Minibinder design against a bacterial DUF309 domain-containing protein

Target sequence: MSAKRLFPDKKFPHYTFVPGKNIHPEKDGGHMEGQVELNPPPMDPKKFWESETFLYALDLYNYGYYWEGHVWLEALWHAAHKEGLMGDFLKGLIKLCAAGVKAKTGQADPVKGHAKRARELFIKVGSQIHDQHFAGFSLLNLASQAEDISENAATYAQDAPIEGAIFPLPLYPQSRV

Starting binder: SLAQEIYDTIRELNRPGDQALDNALFDAHHAVDAVQDRPGDPEAVAALRRAIEELSKYSKDPRVRQLVRLLRQLLAQQ

This is the structural model for those sequences.
């Protein structure tokens, strides 16, 4: 079951990059050929729905565009100066994307390692927040989701298709009030 | 910084690089992230060492040789 698009106005690339299996997006003929460098504004976790970059990155993850998701999340991470709760939260999501890339390459050990680090980051962020919610997510639920990926890395890396989502749970933020 | 030089070099290699090099470049990028995140951590250092070994297979390319040199400098700081 595919998650509902969060930012449906922006089309997906015509393929998702899997290193070693198809063309790198920045090469001639790649889907990012000639693309201007991403420079999004910093996001506000209490107004996450206002970040088109954030919403699109979540759509990319939810549809199995893991490499592209990490590129868009890294742009936000850079805009946050890689610091603070936002820096750690975004790094956790970037690690989930990296796990997805490695699952599609068939390499279970990196899937486990990236997801384990993502879990640690979500716990770290959650421990610093009274209600353990950030940018529309329960950090405890994110940590549990990352743990599932880590604990089942071999399964997810087994015969993974190039197209489509591999990890069963989407990243779907919720407004609280 | 040394990490930023490494990231820039990887980005420059992505465009002209052989498809076979793409996985090694991806792994190198994330190995650098890991040692930046957790300096001296044994798993992060091991990932960096493996990335260097994989990239060394492509040493005919002078830009790969430069990348390996930078990565070894980073490893020496660990």
């Amino acid at each position: 079951m595919s998650a509902k698009r969060l930012f449906p106005d922006k089309k997906f690339p015509h393929y998702t990059f899997v290193p070693g299996k198809n063309i790198h997006p920045e090469k001639d003929g790649g889907h990012m050929e000639g693309q201007v460098e991403l420079n999004p504004p910093p996001m506000d976790p209490k107004k996450f729905w206002e970040s088109e970059t954030f919403l699109y990155a979540l759509d990319l993850y939810n549809y199995g565009y893991y490499w592209e998701g990490h590129v868009w999340l890294e742009a936000l991470w850079h805009a946050a100066h890689k610091e603070g709760l936002m820096g750690d939260f975004l790094k956790g999501l970037i690690k989930l994307c990296a796990a997805g890339v490695k699952a599609k390459t068939g390499q279970a050990d990196p899937v486990k390692g990236h997801a384990k680090r993502a879990r640690e980051l979500f716990i770290k962020v959650g421990s610093q927040i009274h209600d353990q919610h950030f940018a529309g997510f329960s950090l405890l639920n994110l940590a549990s989701q990352a743990e599932d990926i880590s604990e089942n890395a071999a399964t997810y890396a087994q015969d993974a298709p190039i197209e489509g989502a591999i990890f069963p749970l989407p990243l779907y933020p919720q407004s609280r009030v | 910084s040394l990490a930023q030089e490494i990231y820039d070099t990887i980005r420059e290699l992505n465009r002209p690089g052989d498809q076979a090099l793409d996985n090694a470049l991806f792994d190198a990028h994330h190995a650098v992230d890991a040692v930046q995140d957790r300096p001296g951590d044994p798993e992060a250092v091991a990932a960096l060492r493996r990335a260097i070994e994989e990239l060394s297979k492509y040493s005919k390319d002078p830009r790969v040789r430069q990348l390996v040199r930078l990565l070894r400098q980073l490893l020496a700081q660990q």

Nothing here is tested at the bench: all structures and all effects on binding are model predictions.

1. Asp41Asn ranks higher than the starting binder and becomes the template, the best design so far and the basis for further changes. The change removes a negative charge from the loop after the binder's second helix. Neither side chain makes steady contact with the target, and elsewhere binder His30 stops packing against target His114, so the contacts do not explain the gain.

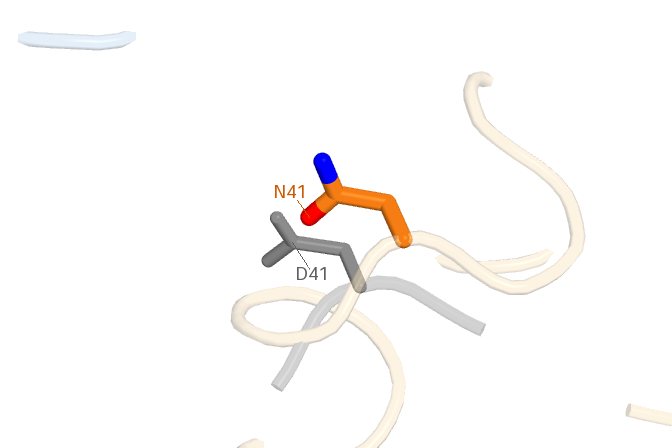
Asp41Asn, with the old side chain in gray and the new one in orange; target residues, blue in these close-ups, are too distant to appear here. Throughout, dashed lines are the polar contacts of just the one model drawn; the discussion ignores those that don't recur across predictions.

2. Asp22Glu is predicted to bind much more weakly, and the template stays. In the binder's second helix, Asp22 packs against target Phe17 and Pro19 and forms a salt bridge with target Lys27. Glutamate keeps all of this and adds a hydrogen bond to the backbone of target Gly20, but binder Asn14 loses its hydrogen bond to target His24. The longer side chain may disturb the fit against this target loop, even though the charge is unchanged.

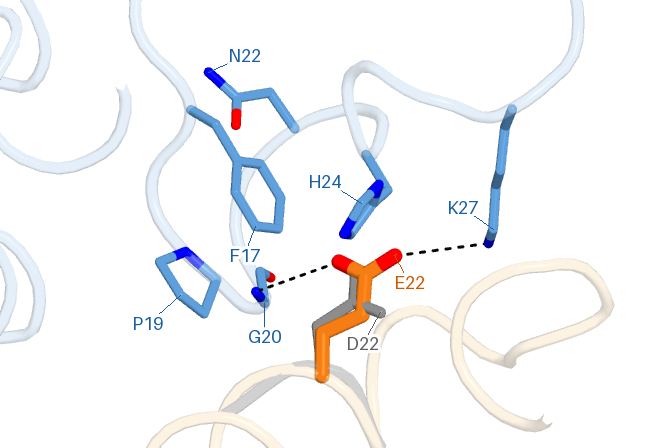
Asp22Glu beside target Phe17, Pro19, Gly20, His24 and Lys27.

3. With His30Ile/Ala34Asp the modelled interface improves, and this candidate becomes the template. Both positions lie on the second helix. His30 rested against target His70, whereas Ile30 sets a nonpolar side chain against target Ala98. Ala34 only grazed target Lys95, while Asp34 forms salt bridges with both Lys91 and Lys95. Binder Phe26 now also packs on target His70, binder His29 packs on target Glu74, and binder Asn23 hydrogen-bonds to the backbone of target Pro19, although binder Asp22 gives up its salt bridge. Both changes make chemical sense, but their shares of the gain cannot be separated.

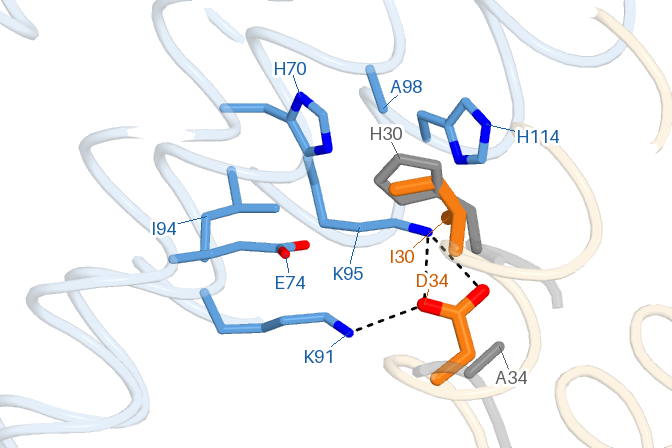
His30Ile/Ala34Asp with target His70, Lys91, Lys95 and Ala98.

4. Asp22Ile/Asp33Glu ranks far lower than the template and is dropped. Ile22 keeps the packing on target Pro19 but trades target Phe17 for Gly20. Further along the second helix, Glu33 retains aspartate's contact with target Trp77 and gains a salt bridge to target Lys91, yet still sits near the like charge of target Glu74. The binder shifts, bringing Tyr7 and Ile10 of its first helix onto the target, while binder Asn14, Gly17 and Asn23 lose hydrogen bonds to target His24, Lys27 and Pro19, respectively. The new contacts apparently do not make up for this looser hold on the target loop, and either change could be responsible.

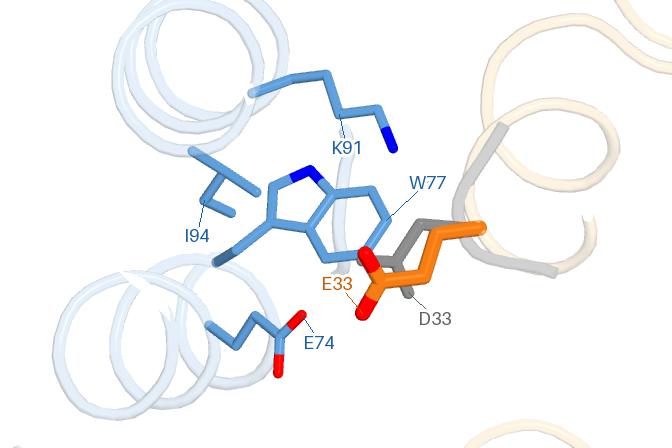
Asp33Glu with target Glu74, Trp77, Lys91 and Ile94.

5. Ile30Leu/Gln36Glu is computed to be unfavorable, so the template is kept. Leucine packs on target Ala98 just as isoleucine does. Later in the second helix, Gln36 packs against and hydrogen-bonds to target Lys82, whereas Glu36 makes no steady contact, despite a charge that could pair with lysine. That loss is the more visible explanation, though the different branching of leucine may also matter.

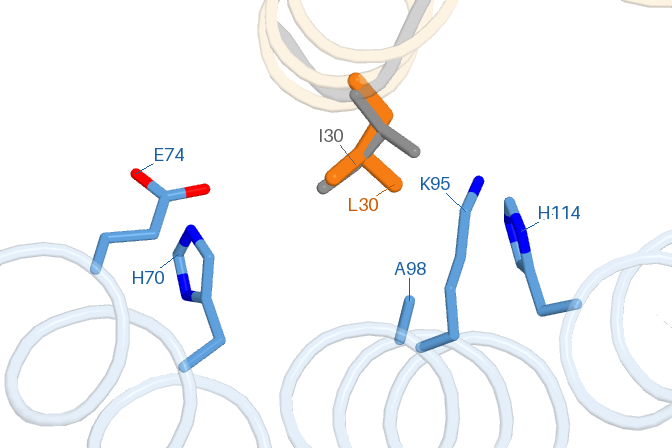
Ile30Leu among target His70, Lys95, Ala98 and His114.

6. Phe26Tyr/Asp33Lys is much less likely to bind, by the model, and is not carried forward. Phe26, in the second helix, sits among target Pro19, Trp67, His70, Ala98, Val101 and Lys102. Tyrosine loses Trp67, His70 and Ala98, perhaps because its hydroxyl is awkward in this largely nonpolar pocket. Lys33 turns the repulsion with target Glu74 into a salt bridge but gives up target Trp77 and the backbone hydrogen bond to Lys91. The binder also moves, and its Asn14 and Gly17 lose their hydrogen bonds to the target loop. Fixing a charge mismatch is not enough to rescue this pair of changes.

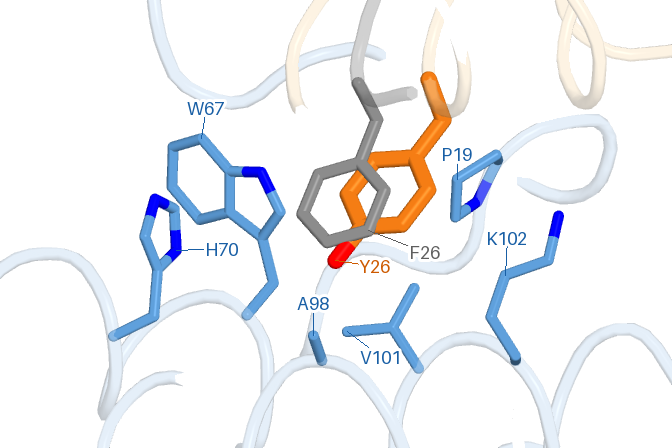
Phe26Tyr with target Pro19, Trp67, His70, Ala98, Val101 and Lys102.

7. For Asp34Glu the prediction is weaker binding, and Asp34 stays in the template. Glutamate keeps the salt bridges to target Lys91 and Lys95 and reaches target Arg117 as well, so the contacts alone do not account for the drop. One possibility is that the longer, more flexible side chain costs more to hold in place than the added pairing returns.

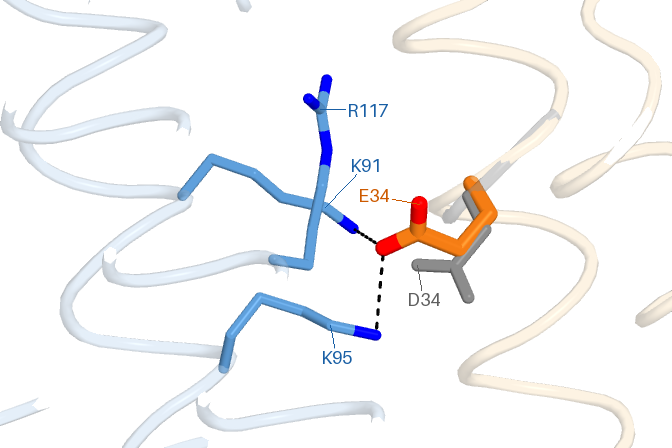
Asp34Glu facing target Lys91, Lys95 and Arg117.

8. Gln19Pro ranks about level with the template, which is retained. At the start of the binder's second helix, Gln19 packs on target Gly20 and hydrogen-bonds to the backbone of target Asn22. Proline only brushes target Gly20 and Lys27. The glutamine contacts therefore seem dispensable, or else their loss is offset by proline's good fit in the first turn of a helix.

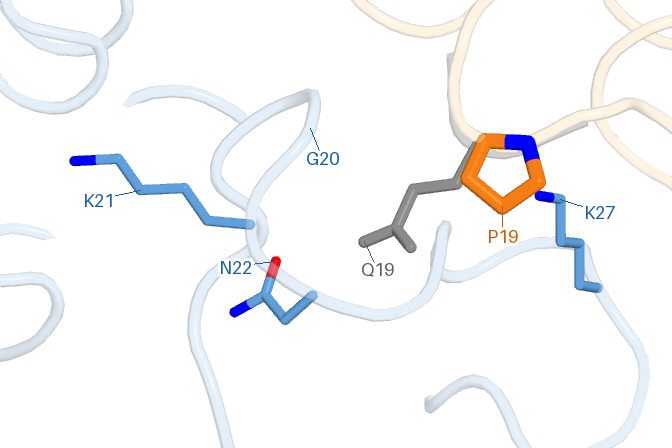
Gln19Pro near target Gly20, Lys21, Asn22 and Lys27.

9. The modelled interface deteriorates sharply with Phe26Met/Asp33Asn, and the candidate is set aside. Methionine still touches target Pro19, Trp67 and Val101, but no longer His70, Ala98 or Lys102. Asn33 replaces the repulsion with target Glu74 by a hydrogen bond, while losing target Trp77 and Lys91. Binder Ile30 also leaves target Ala98, and binder Asn14 and Asn23 lose hydrogen bonds to the target loop. A flexible chain probably fills the pocket less well than a flat ring, although the change at position 33 may share the blame.

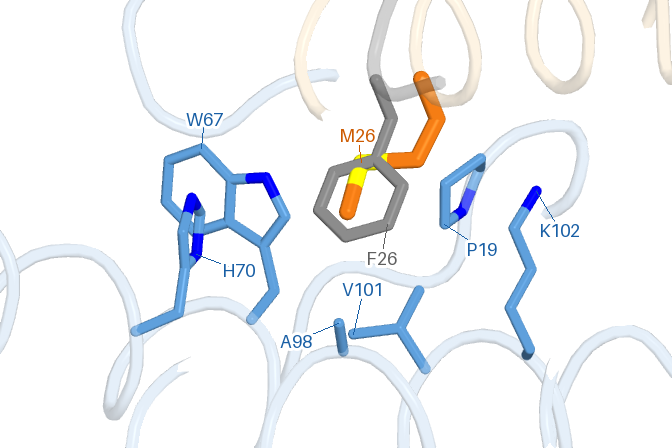
Phe26Met with target Pro19, Trp67, His70, Ala98, Val101 and Lys102.

10. Asp33Ser leaves predicted binding essentially unchanged, and the template keeps aspartate. Serine preserves the packing on target Trp77 and the backbone hydrogen bond to target Lys91, adds a further hydrogen bond to Lys91, and removes the like charge beside target Glu74. Since this change is made alone, it suggests that the apparent repulsion costs little and that position 33 does not need a charge.

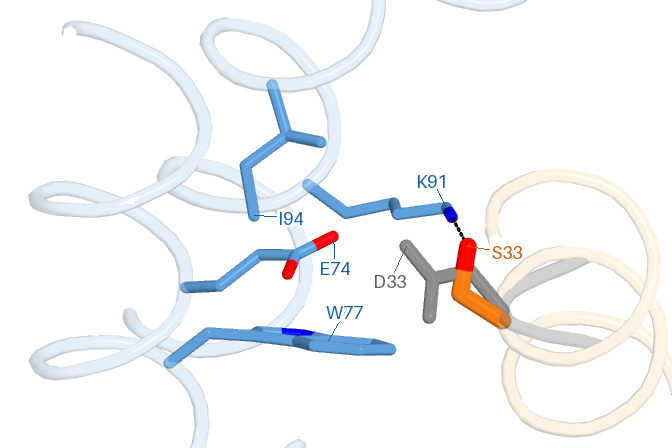
Asp33Ser with target Glu74, Trp77, Lys91 and Ile94.

11. Gly17Leu/Asp18Gln is computed to be strongly unfavorable and is discarded. Both residues lie in the loop joining the binder's first and second helices. The backbone of Gly17 hydrogen-bonds to target Lys27, whereas Leu17 makes only glancing contact. Position 18 hardly meets Lys27 as either aspartate or glutamine. Binder Asn23 also loses its hydrogen bond to the backbone of target Pro19. Glycine may permit a turn that leucine cannot easily adopt, but the loss of the Asp18 charge could contribute too.

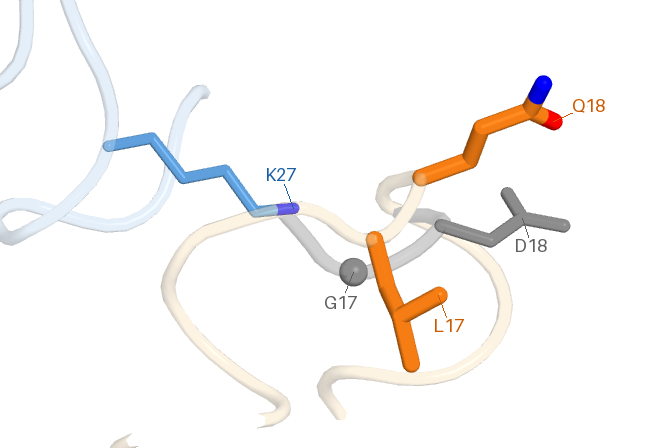
Gly17Leu/Asp18Gln next to target Lys27.

12. Asn23Trp/Phe26Lys falls far below the template in rank and is not kept. Asn23, in the second helix, hydrogen-bonds to target Lys102, Gln107 and the backbone of Pro19. Tryptophan gives up these bonds and takes over much of the former Phe26 site, packing on target Pro19, Trp67, His70 and Val101. Lys26 keeps only His70 of the old partners and forms a salt bridge with target Glu74. The binder settles in a shifted position, with its Asn14 detached from target His24. An aromatic ring supplied from the preceding helical turn does not seem to substitute for the original arrangement.

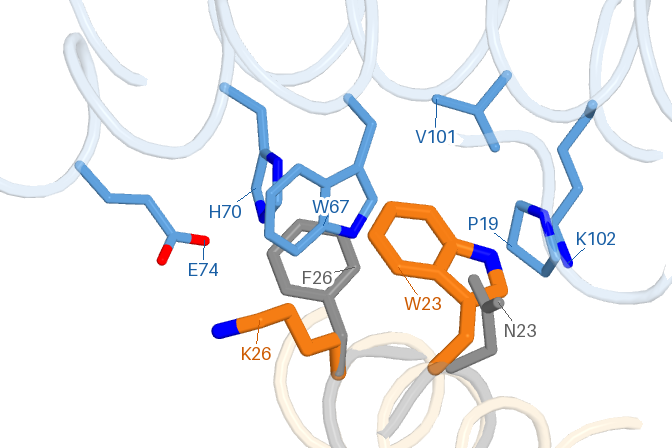
Asn23Trp/Phe26Lys, with the old binder laid onto the new pose, near target Pro19, Trp67, His70, Glu74, Val101 and Lys102.

13. Pro16His/Asp37Glu is predicted to bind more tightly and becomes the template. At the end of the first helix, Pro16 lightly touched target Lys27, and His16 makes no steady contact. At the end of the second helix, Glu37 keeps aspartate's packing on target Lys91 and salt bridge to Arg117, and adds a salt bridge to Lys91 and packing on Leu121, while remaining near the like charge of target Asp88. Contacts with the target loop rearrange: binder Asn14, Arg15 and Asp22 gain contacts with target Lys27, Glu26 and His24, respectively, while binder Gln19 leaves target Gly20 and binder Asn23 leaves target Pro19. Glutamate's reach is a plausible source of the gain, but removing the proline may also help by letting the nearby backbone adjust.

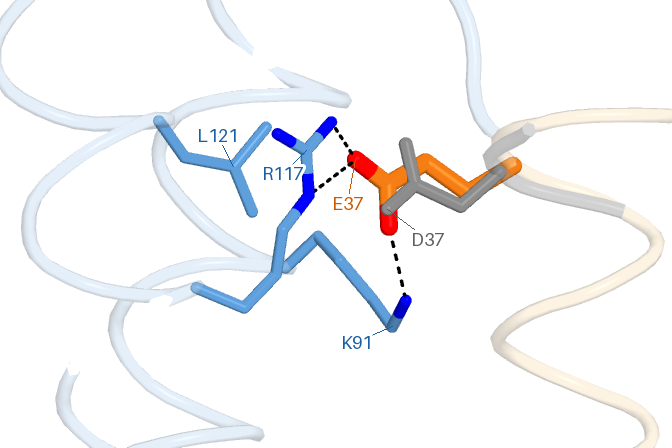
Asp37Glu with target Lys91, Arg117 and Leu121.

14. The model sees little difference with Leu21Ile/Tyr58Phe, so the template stands. These positions, in the binder's second and third helices, have no steady contact with the target before or after. Binder Gln19 gains a hydrogen bond to the backbone of target Gly20, and binder Asp22 loses its packing on target His24. Such conservative swaps away from the interface appear to be tolerated.

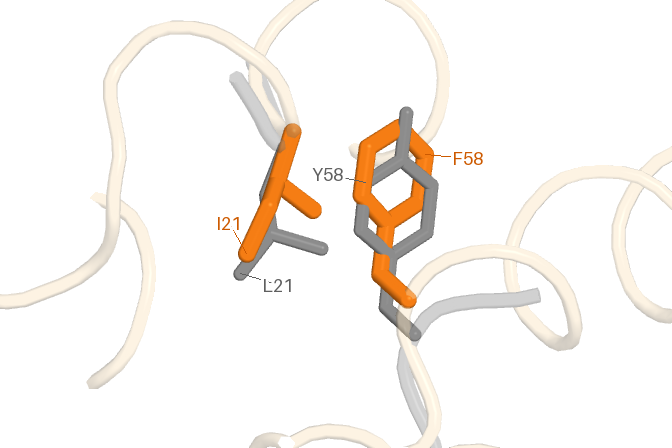
Leu21Ile/Tyr58Phe, with no target residue close enough to be drawn.

15. Asp22Ser/Asn23Pro ranks about the same as the template and is not adopted. Ser22 keeps target Pro19 but loses target Phe17 and His24. Pro23 exchanges the hydrogen bonds to target Lys102 and Gln107 for packing on target Pro19 and Gly20. Meanwhile binder Arg15 forms a salt bridge with target Glu26, and binder Gln19 contacts target Ile23 and the backbone of His24. These gains may balance the losses. Together with the glutamate and isoleucine candidates, this suggests that small size matters more than charge at position 22.

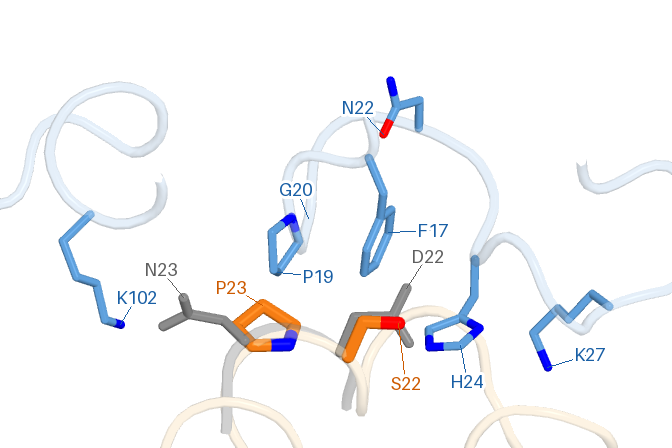
Asp22Ser/Asn23Pro with target Phe17, Pro19, Gly20, His24 and Lys102.

16. Glu43Arg is computed to be roughly neutral, and the template is unchanged. In the binder's third helix, Glu43 pairs with target Lys116 but lies near the like charge of target Glu120. Arginine pairs with Glu120 instead, and binder Asp22 loses its packing on target His24. With both charges present on the target here, reversing the binder's charge seems merely to trade one partner for another.

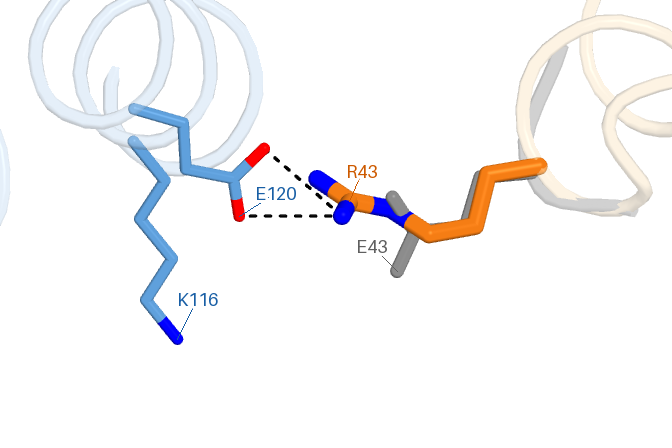
Glu43Arg with target Lys116 and Glu120.

The best design overall is candidate 13, which carries Pro16His/His30Ile/Ala34Asp/Asp37Glu/Asp41Asn. It ranks far higher than the starting binder, and the model is confident in its interface.

Final binder: SLAQEIYDTIRELNRHGDQALDNALFDAHIAVDDVQERPGNPEAVAALRRAIEELSKYSKDPRVRQLVRLLRQLLAQQ

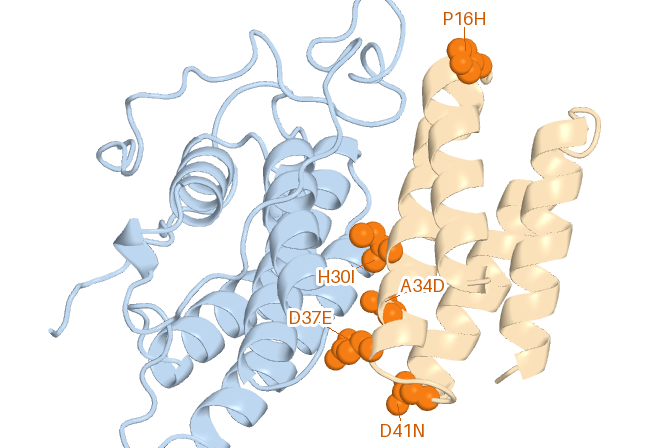
The final complex, with the target in pale blue, the binder in pale orange and the side chains that differ from the start as orange spheres.

The predictions favor an interface carried by the binder's second helix, with phenylalanine at position 26 in the pocket formed by target Pro19, Trp67, His70, Ala98, Val101 and Lys102. Every candidate that replaces it ranks far lower, though each also carries another change. Beside it, the preferred design places nonpolar Ile30 on target Ala98 and neutral Gln36 at target Lys82. The basic patch of target Lys91, Lys95 and Arg117 is best met by acids of suitable length: aspartate rather than glutamate at binder position 34, and glutamate at 37, the latter tested only alongside His16. Binder Asp27 and His29 add polar contacts with target Lys102 and Glu74, but are never varied.

Against the target loop running from Phe17 to Lys27, the predictions favor a small residue at binder position 22, glycine at 17, and an intact hydrogen bond from binder Asn14 to target His24, which is lost in most of the steepest declines. Position 33 accepts aspartate or serine, and positions 19 and 43 have some latitude. The model argues against enlarging position 22, disturbing the phenylalanine pocket, and assuming that an extra salt bridge will by itself improve a design.